The target was a DUF504 domain-containing protein from Thermoprotei.

Target sequence: MRKGEIWNLINRIIWSDDKQSYFVIIVDRLEQSRERLISGNEIRKVHSNGLIELIDGGLIPIHRVIEIRYKDKILFTRKKSL

Starting binder sequence: MTEEEFEEALREVLSSGSAEEVEAKLRLIRFLREKYRGILENKRQHLEVIAREARNYEEFMEEVIWLLADDEEDFEEIKEEIEEYAKEN

Every structure and binding outcome described here came from computation, and none from experiment.

## Mutant 1: Glu59Val

The binder bearing Glu59Val was predicted to hold the target better than the starting design. In the binder's third helix, Glu59 had rested against target Arg29 without forming a salt bridge, and valine kept that contact, suggesting that charge was dispensable there. Binder Glu53 also gained a contact with target Leu30. This mutant became the working design.

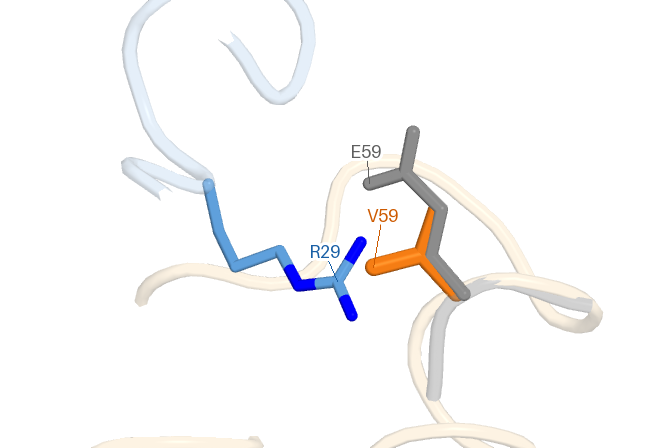
Glu59Val is shown with target Arg29, with the old side chain gray, the new one orange and target residues blue. In every panel, a dashed line is a polar contact in that particular model; the text goes by what most predictions agree on, which may be fewer bonds.

## Mutant 2: His46Thr + Ile50Tyr + Trp66Leu

Modelling suggested that His46Thr + Ile50Tyr + Trp66Leu severely hindered recognition of the target. In the second helix, His46 had hydrogen-bonded to the backbone of target Asn49 and Gly50 and lain against Leu51 and Pro61, while Ile50 grazed target His63 and Arg64. Binder Trp66 had leaned on that same histidine. The mutant could not be placed reliably, leaving no edit to single out, and was set aside.

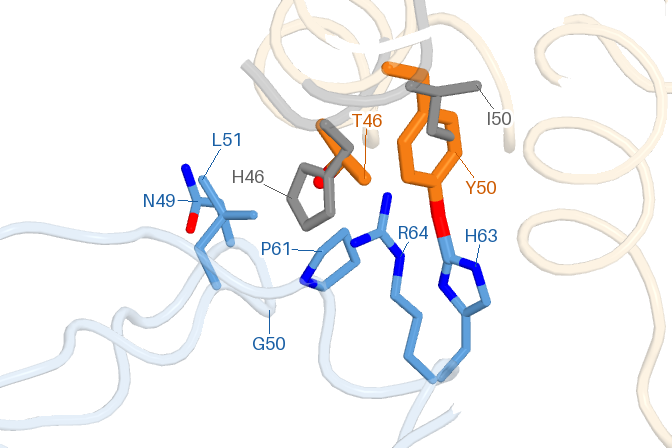
His46Thr and Ile50Tyr are shown with target Asn49, Gly50, Leu51, Pro61, His63 and Arg64.

## Mutant 3: Ala9Val + His46Val + Trp66Glu

Ala9Val + His46Val + Trp66Glu was expected to strengthen binding. Binder Val46 gave up histidine's hydrogen bonds but kept the nonpolar contacts with target Leu51 and Pro61. Binder Glu66 retained tryptophan's contact with target His63 and its backbone hydrogen bond to Lys3, and added salt bridges to Arg2 and Arg78. Position 9, in the first helix, stayed clear of the target, and binder Leu67 lost its contact with target His63.

A compact hydrophobe on a nonpolar patch and an acid among arginines both made chemical sense, although their contributions could not be separated. All three edits entered the working design.

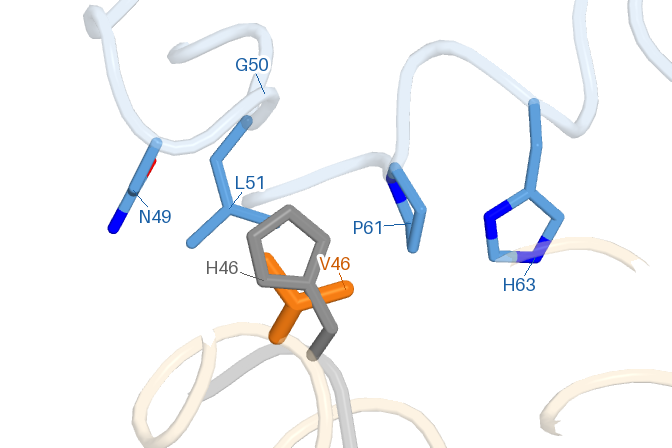
His46Val is shown with target Asn49, Gly50, Leu51, Pro61 and His63.

## Mutant 4: Leu67Met

With Leu67Met, the binder was predicted to stick about as well as the working design. Both residues hydrogen-bonded to target Lys3 through the backbone, which probably explained the indifference to the side chain. Leucine stayed.

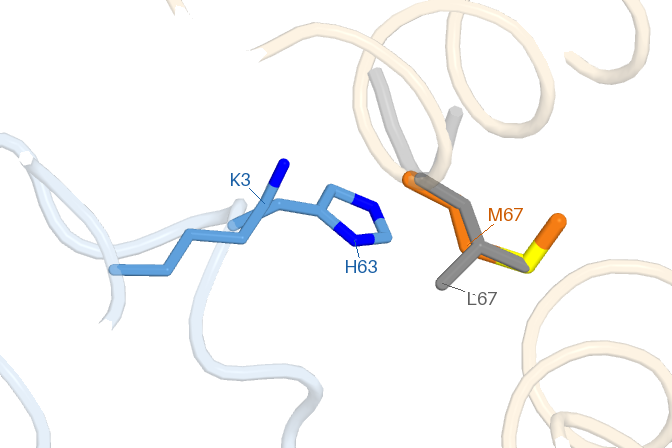
Leu67Met is shown with target Lys3 and His63.

## Mutant 5: Glu63Asp + Glu66Leu + Leu67Tyr

The model indicated that Glu63Asp + Glu66Leu + Leu67Tyr greatly impaired recognition. Binder Glu63 had formed salt bridges with target Arg29 and Arg64 and a hydrogen bond with His63. Aspartate shortened its reach, leucine removed the charge that paired with target Arg2 and Arg78, and tyrosine added bulk next door. Any of these might have contributed, since no dependable complex emerged. None was kept.

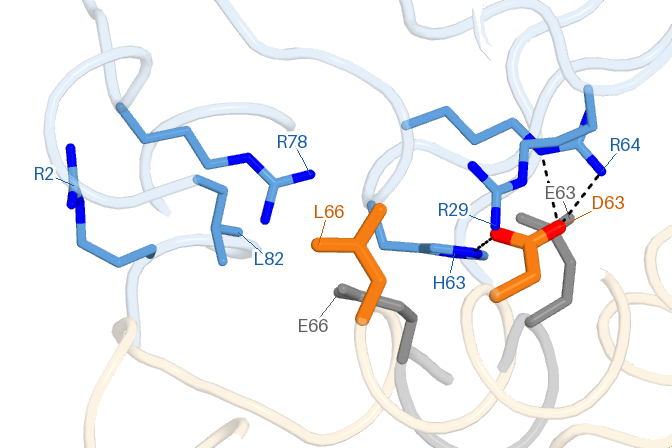
Glu63Asp and Glu66Leu are shown with target Arg2, Arg29, His63, Arg64, Arg78 and Leu82.

## Mutant 6: Gln45Met + Ile50Ala + Val59Tyr

The forecast for Gln45Met + Ile50Ala + Val59Tyr was much weaker binding. Binder Gln45 had hydrogen-bonded to target Asn49 and rested on Leu51, whereas methionine only brushed them. Ala50 lost isoleucine's contact with target His63, and Tyr59 merely skimmed target Arg29, Gln32 and Ser33. Binder Arg55 gained a contact with target Leu30, but Lys43 lost its hydrogen bond to the target's Asn49 backbone. The second helix appeared to have loosened its grip, and the edits were dropped.

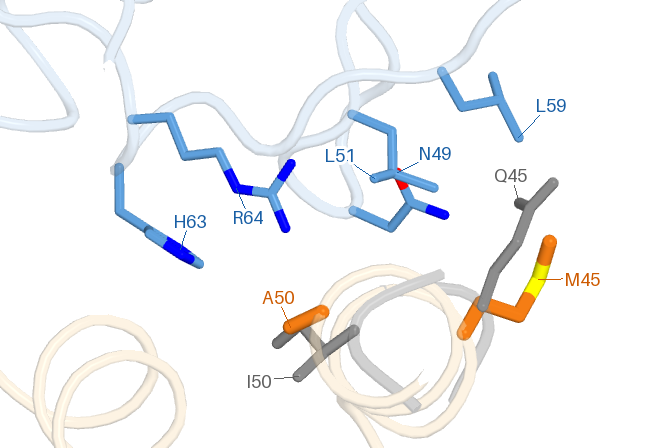
Gln45Met and Ile50Ala are shown with target Asn49, Leu51, Leu59, His63 and Arg64.

## Mutant 7: Glu63His

The binder carrying Glu63His was predicted to adhere far less well than the working design, and its placement became uncertain. Histidine lacked the negative charge with which glutamate had engaged target Arg29 and Arg64. As a lone edit, it showed how heavily the modelled interface depended on this position. Glutamate remained.

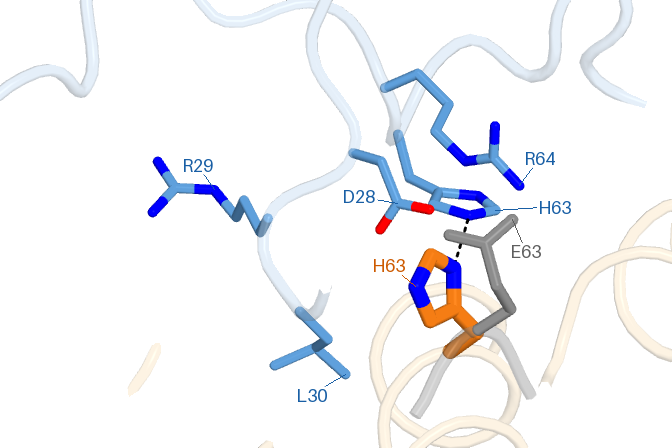
Binder Glu63His is shown with target Asp28, Arg29, Leu30, His63 and Arg64.

## Mutant 8: Arg55Lys

Modelling suggested that Arg55Lys left recognition essentially unchanged. In the loop between the second and third helices, arginine had hydrogen-bonded to the backbone of target Leu30, while lysine only grazed Arg29 and Leu30. Binder Glu72 gained a salt bridge to target Arg2. Either the lost bond mattered little or the gain offset it. The edit was not adopted.

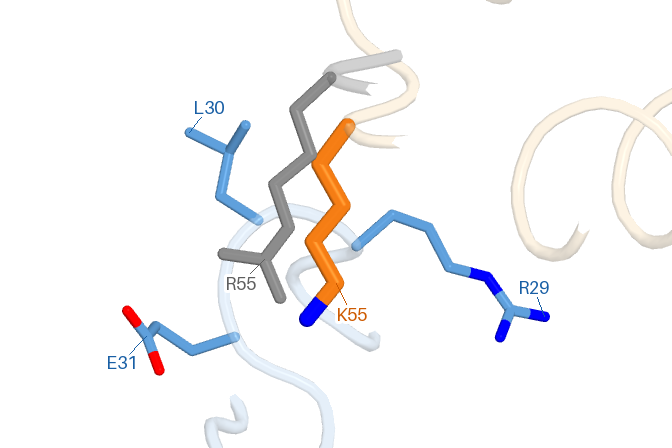
Arg55Lys is shown with target Arg29, Leu30 and Glu31.

## Mutant 9: Arg55His + Glu63Val + Glu66Pro

Arg55His + Glu63Val + Glu66Pro was expected to weaken binding drastically, and yielded no trustworthy arrangement. Besides replacing the loop arginine, it removed both acids that faced target Arg29, Arg64, Arg2 and Arg78. Proline, which cannot donate a backbone hydrogen bond, might also have distorted the third helix. The working design stood.

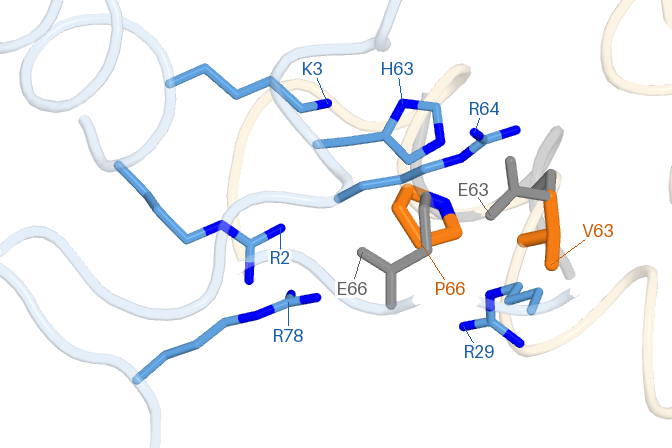
Glu66Pro and Glu63Val, laid onto the earlier design's pose, are shown with target Arg2, Lys3, Arg29, His63, Arg64 and Arg78.

## Mutant 10: Val46Thr

With Val46Thr, the binder was predicted to stick less well than the working design. Threonine, similar in shape to valine, kept the contacts with target Leu51 and Pro61 and added a hydrogen bond to the Asn49 backbone. Binder Lys43, however, lost its own bond to that backbone. The hydroxyl seemed to have traded one bond for another while bringing polarity to a nonpolar patch. Valine was retained.

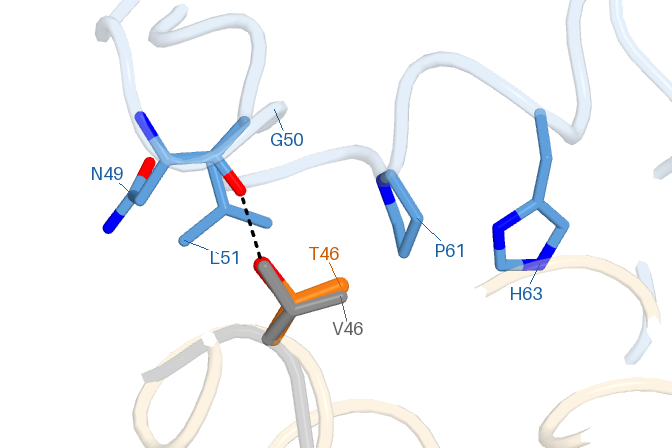
Val46Thr is shown with target Asn49, Gly50, Leu51, Pro61 and His63.

## Mutant 11: Glu66Val + Asp70Ile + Glu72Gln

The model indicated that Glu66Val + Asp70Ile + Glu72Gln strongly hindered recognition. Binder Val66 preserved the contacts with target Lys3 and His63, but not the salt bridges to Arg2 and Arg78. In the following loop, Ile70 made looser contact with target Met1 than aspartate had, and Ala69 lost its backbone bond to target Lys3. Neither residue at binder position 72 engaged the target consistently. Removing three acids near a basic surface was a plausible cause, and the mutant was discarded.

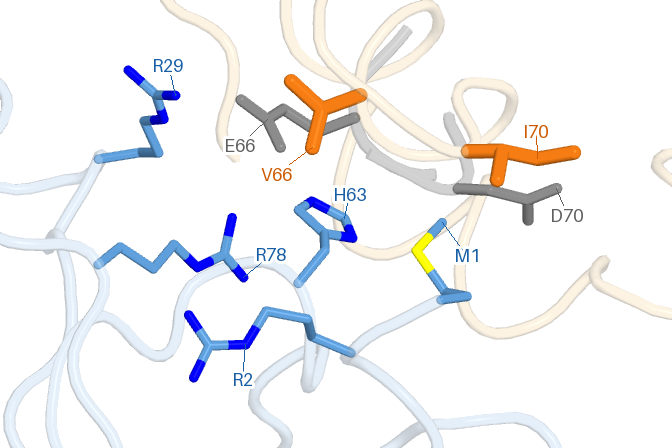
Glu66Val and Asp70Ile are shown with target Met1, Arg2, Arg29, His63 and Arg78.

## Mutant 12: Glu63Arg

The forecast for Glu63Arg was a steep loss of binding, with no credible docking. The edit put a positive charge where glutamate had paired with target Arg29 and Arg64, presumably turning attraction into repulsion. Glutamate again stayed.

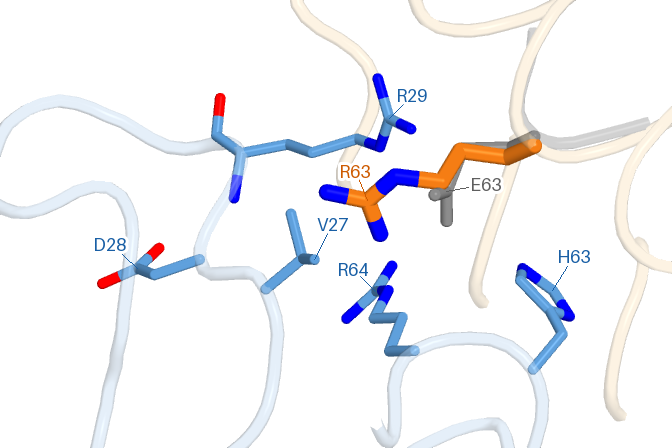
Glu63Arg, laid onto the earlier design's pose, is shown with target Val27, Asp28, Arg29, His63 and Arg64.

## Mutant 13: Gln45Glu + Asn56Ser + Leu67Met

The binder bearing Gln45Glu + Asn56Ser + Leu67Met was predicted to hold the target better than the working design. Binder Glu45 reproduced glutamine's hydrogen bond to target Asn49 and contact with Leu51. Loop position 56 remained off the interface, and Met67, neutral when tried alone, kept the backbone bond to target Lys3. The contacts did not explain the gain, though extra negative charge might have suited this basic target. All three edits were carried forward.

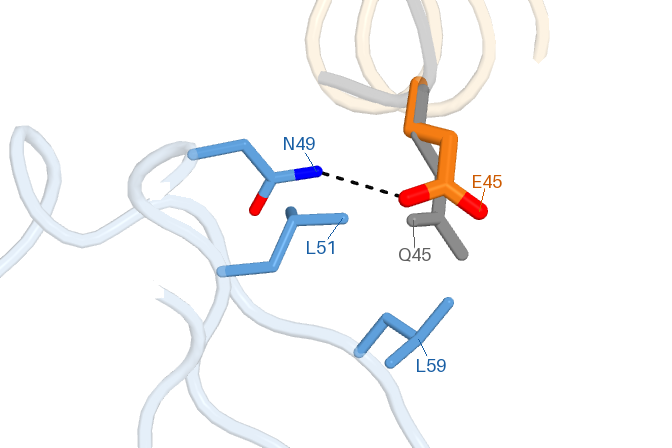
Gln45Glu is shown with target Asn49, Leu51 and Leu59.

## Mutant 14: Asn42Thr + Arg55Lys + Ser56Leu

Modelling suggested that Asn42Thr + Arg55Lys + Ser56Leu hindered recognition. Binder position 42 only brushed target Asn49 before and after, and neither loop position had a lasting contact, so the interface offered no explanation. Arg55Lys had been neutral in an earlier design, which cast tentative suspicion on the other two edits. None was adopted.

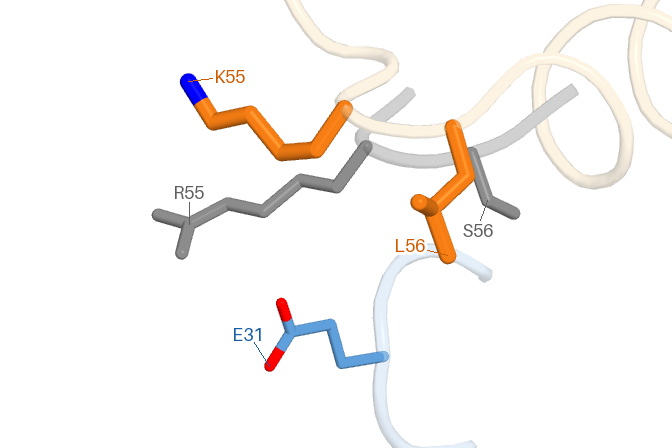
Arg55Lys and Ser56Leu are shown with target Glu31.

## Mutant 15: Glu45Asp + Arg55Met + Glu63Pro

Glu45Asp + Arg55Met + Glu63Pro was expected to weaken binding sharply, and the complex could not be modelled with confidence. Aspartate shortened the side chain that reached target Asn49 and Leu51, while binder Arg55 had no stable contact to lose. Proline removed the acid paired with target Arg64 and risked bending the helix, making it the likeliest cause given the earlier edits there. The working design was unchanged.

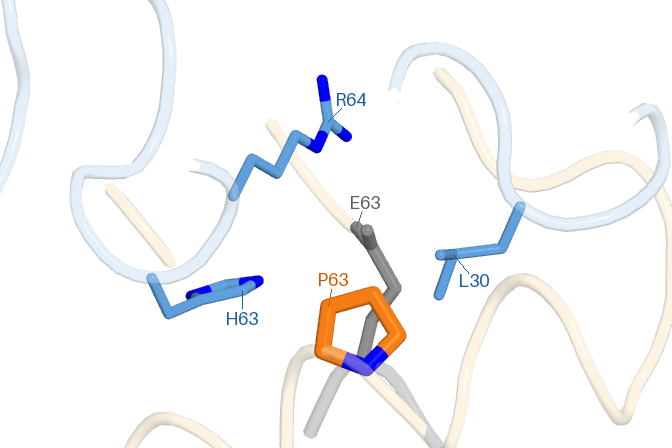
Glu63Pro, laid onto the earlier design's pose, is shown with target Leu30, His63 and Arg64.

## Mutant 16: Lys43Asp + Ile50Leu + Arg55Gly

With Lys43Asp + Ile50Leu + Arg55Gly, the binder was predicted to stick far less well than the working design. Binder Asp43 lost lysine's hydrogen bond to the target's Asn49 backbone, as an acid is a poor partner for a carbonyl. Leu50 still met target His63, and Gly55 made no contact but might have loosened the loop. Binder Val49 gained contacts with target Leu51 and Leu59, while Met67 lost its bond to target Lys3, hinting at a shifted fit. The edits were dropped.

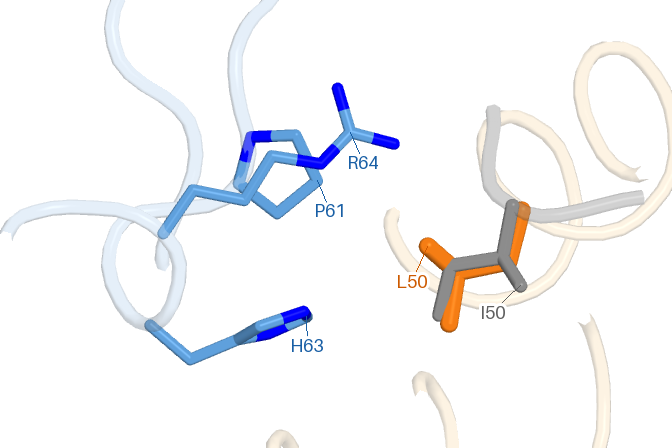
Ile50Leu is shown with target Pro61, His63 and Arg64.

## The final design

Mutant 13 was the best design overall, with a confidently modelled interface and far better predicted binding than the start. It carried Ala9Val + Gln45Glu + His46Val + Asn56Ser + Glu59Val + Trp66Glu + Leu67Met.

Final binder sequence: MTEEEFEEVLREVLSSGSAEEVEAKLRLIRFLREKYRGILENKREVLEVIAREARSYEVFMEEVIEMLADDEEDFEEIKEEIEEYAKEN

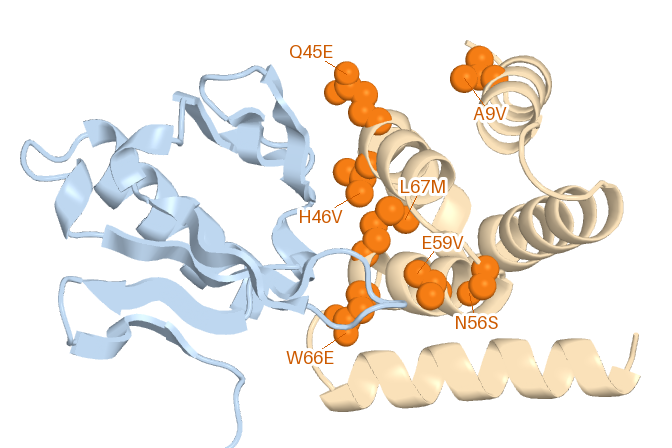
The whole final complex is shown with the target pale blue, the binder pale orange and side chains that differ from the start as orange spheres.

The predictions favored a binder that met the target's arginines with acids. Binder Glu63 had the clearest support and, with Glu53, paired with target Arg64, while Glu66 paired with target Arg78 and Glu72 with Arg2. Along the second helix, they favored aliphatic side chains, with Val46 against target Leu51 and Pro61, Val49 against Pro61, and Ile50 against His63. Beside these, binder Lys43 and Glu45 supplied hydrogen bonds to target Asn49. Binder positions 66, 67 and 69 held target Lys3 through backbone bonds, with leucine or methionine serving at 67.

The changes to avoid, by these predictions, were replacing binder Glu63, particularly with histidine or arginine, and putting threonine in place of Val46. Less certainly, because they came with other edits, so were removing the acid at 66, replacing Lys43, shrinking Ile50 and putting proline in the third helix.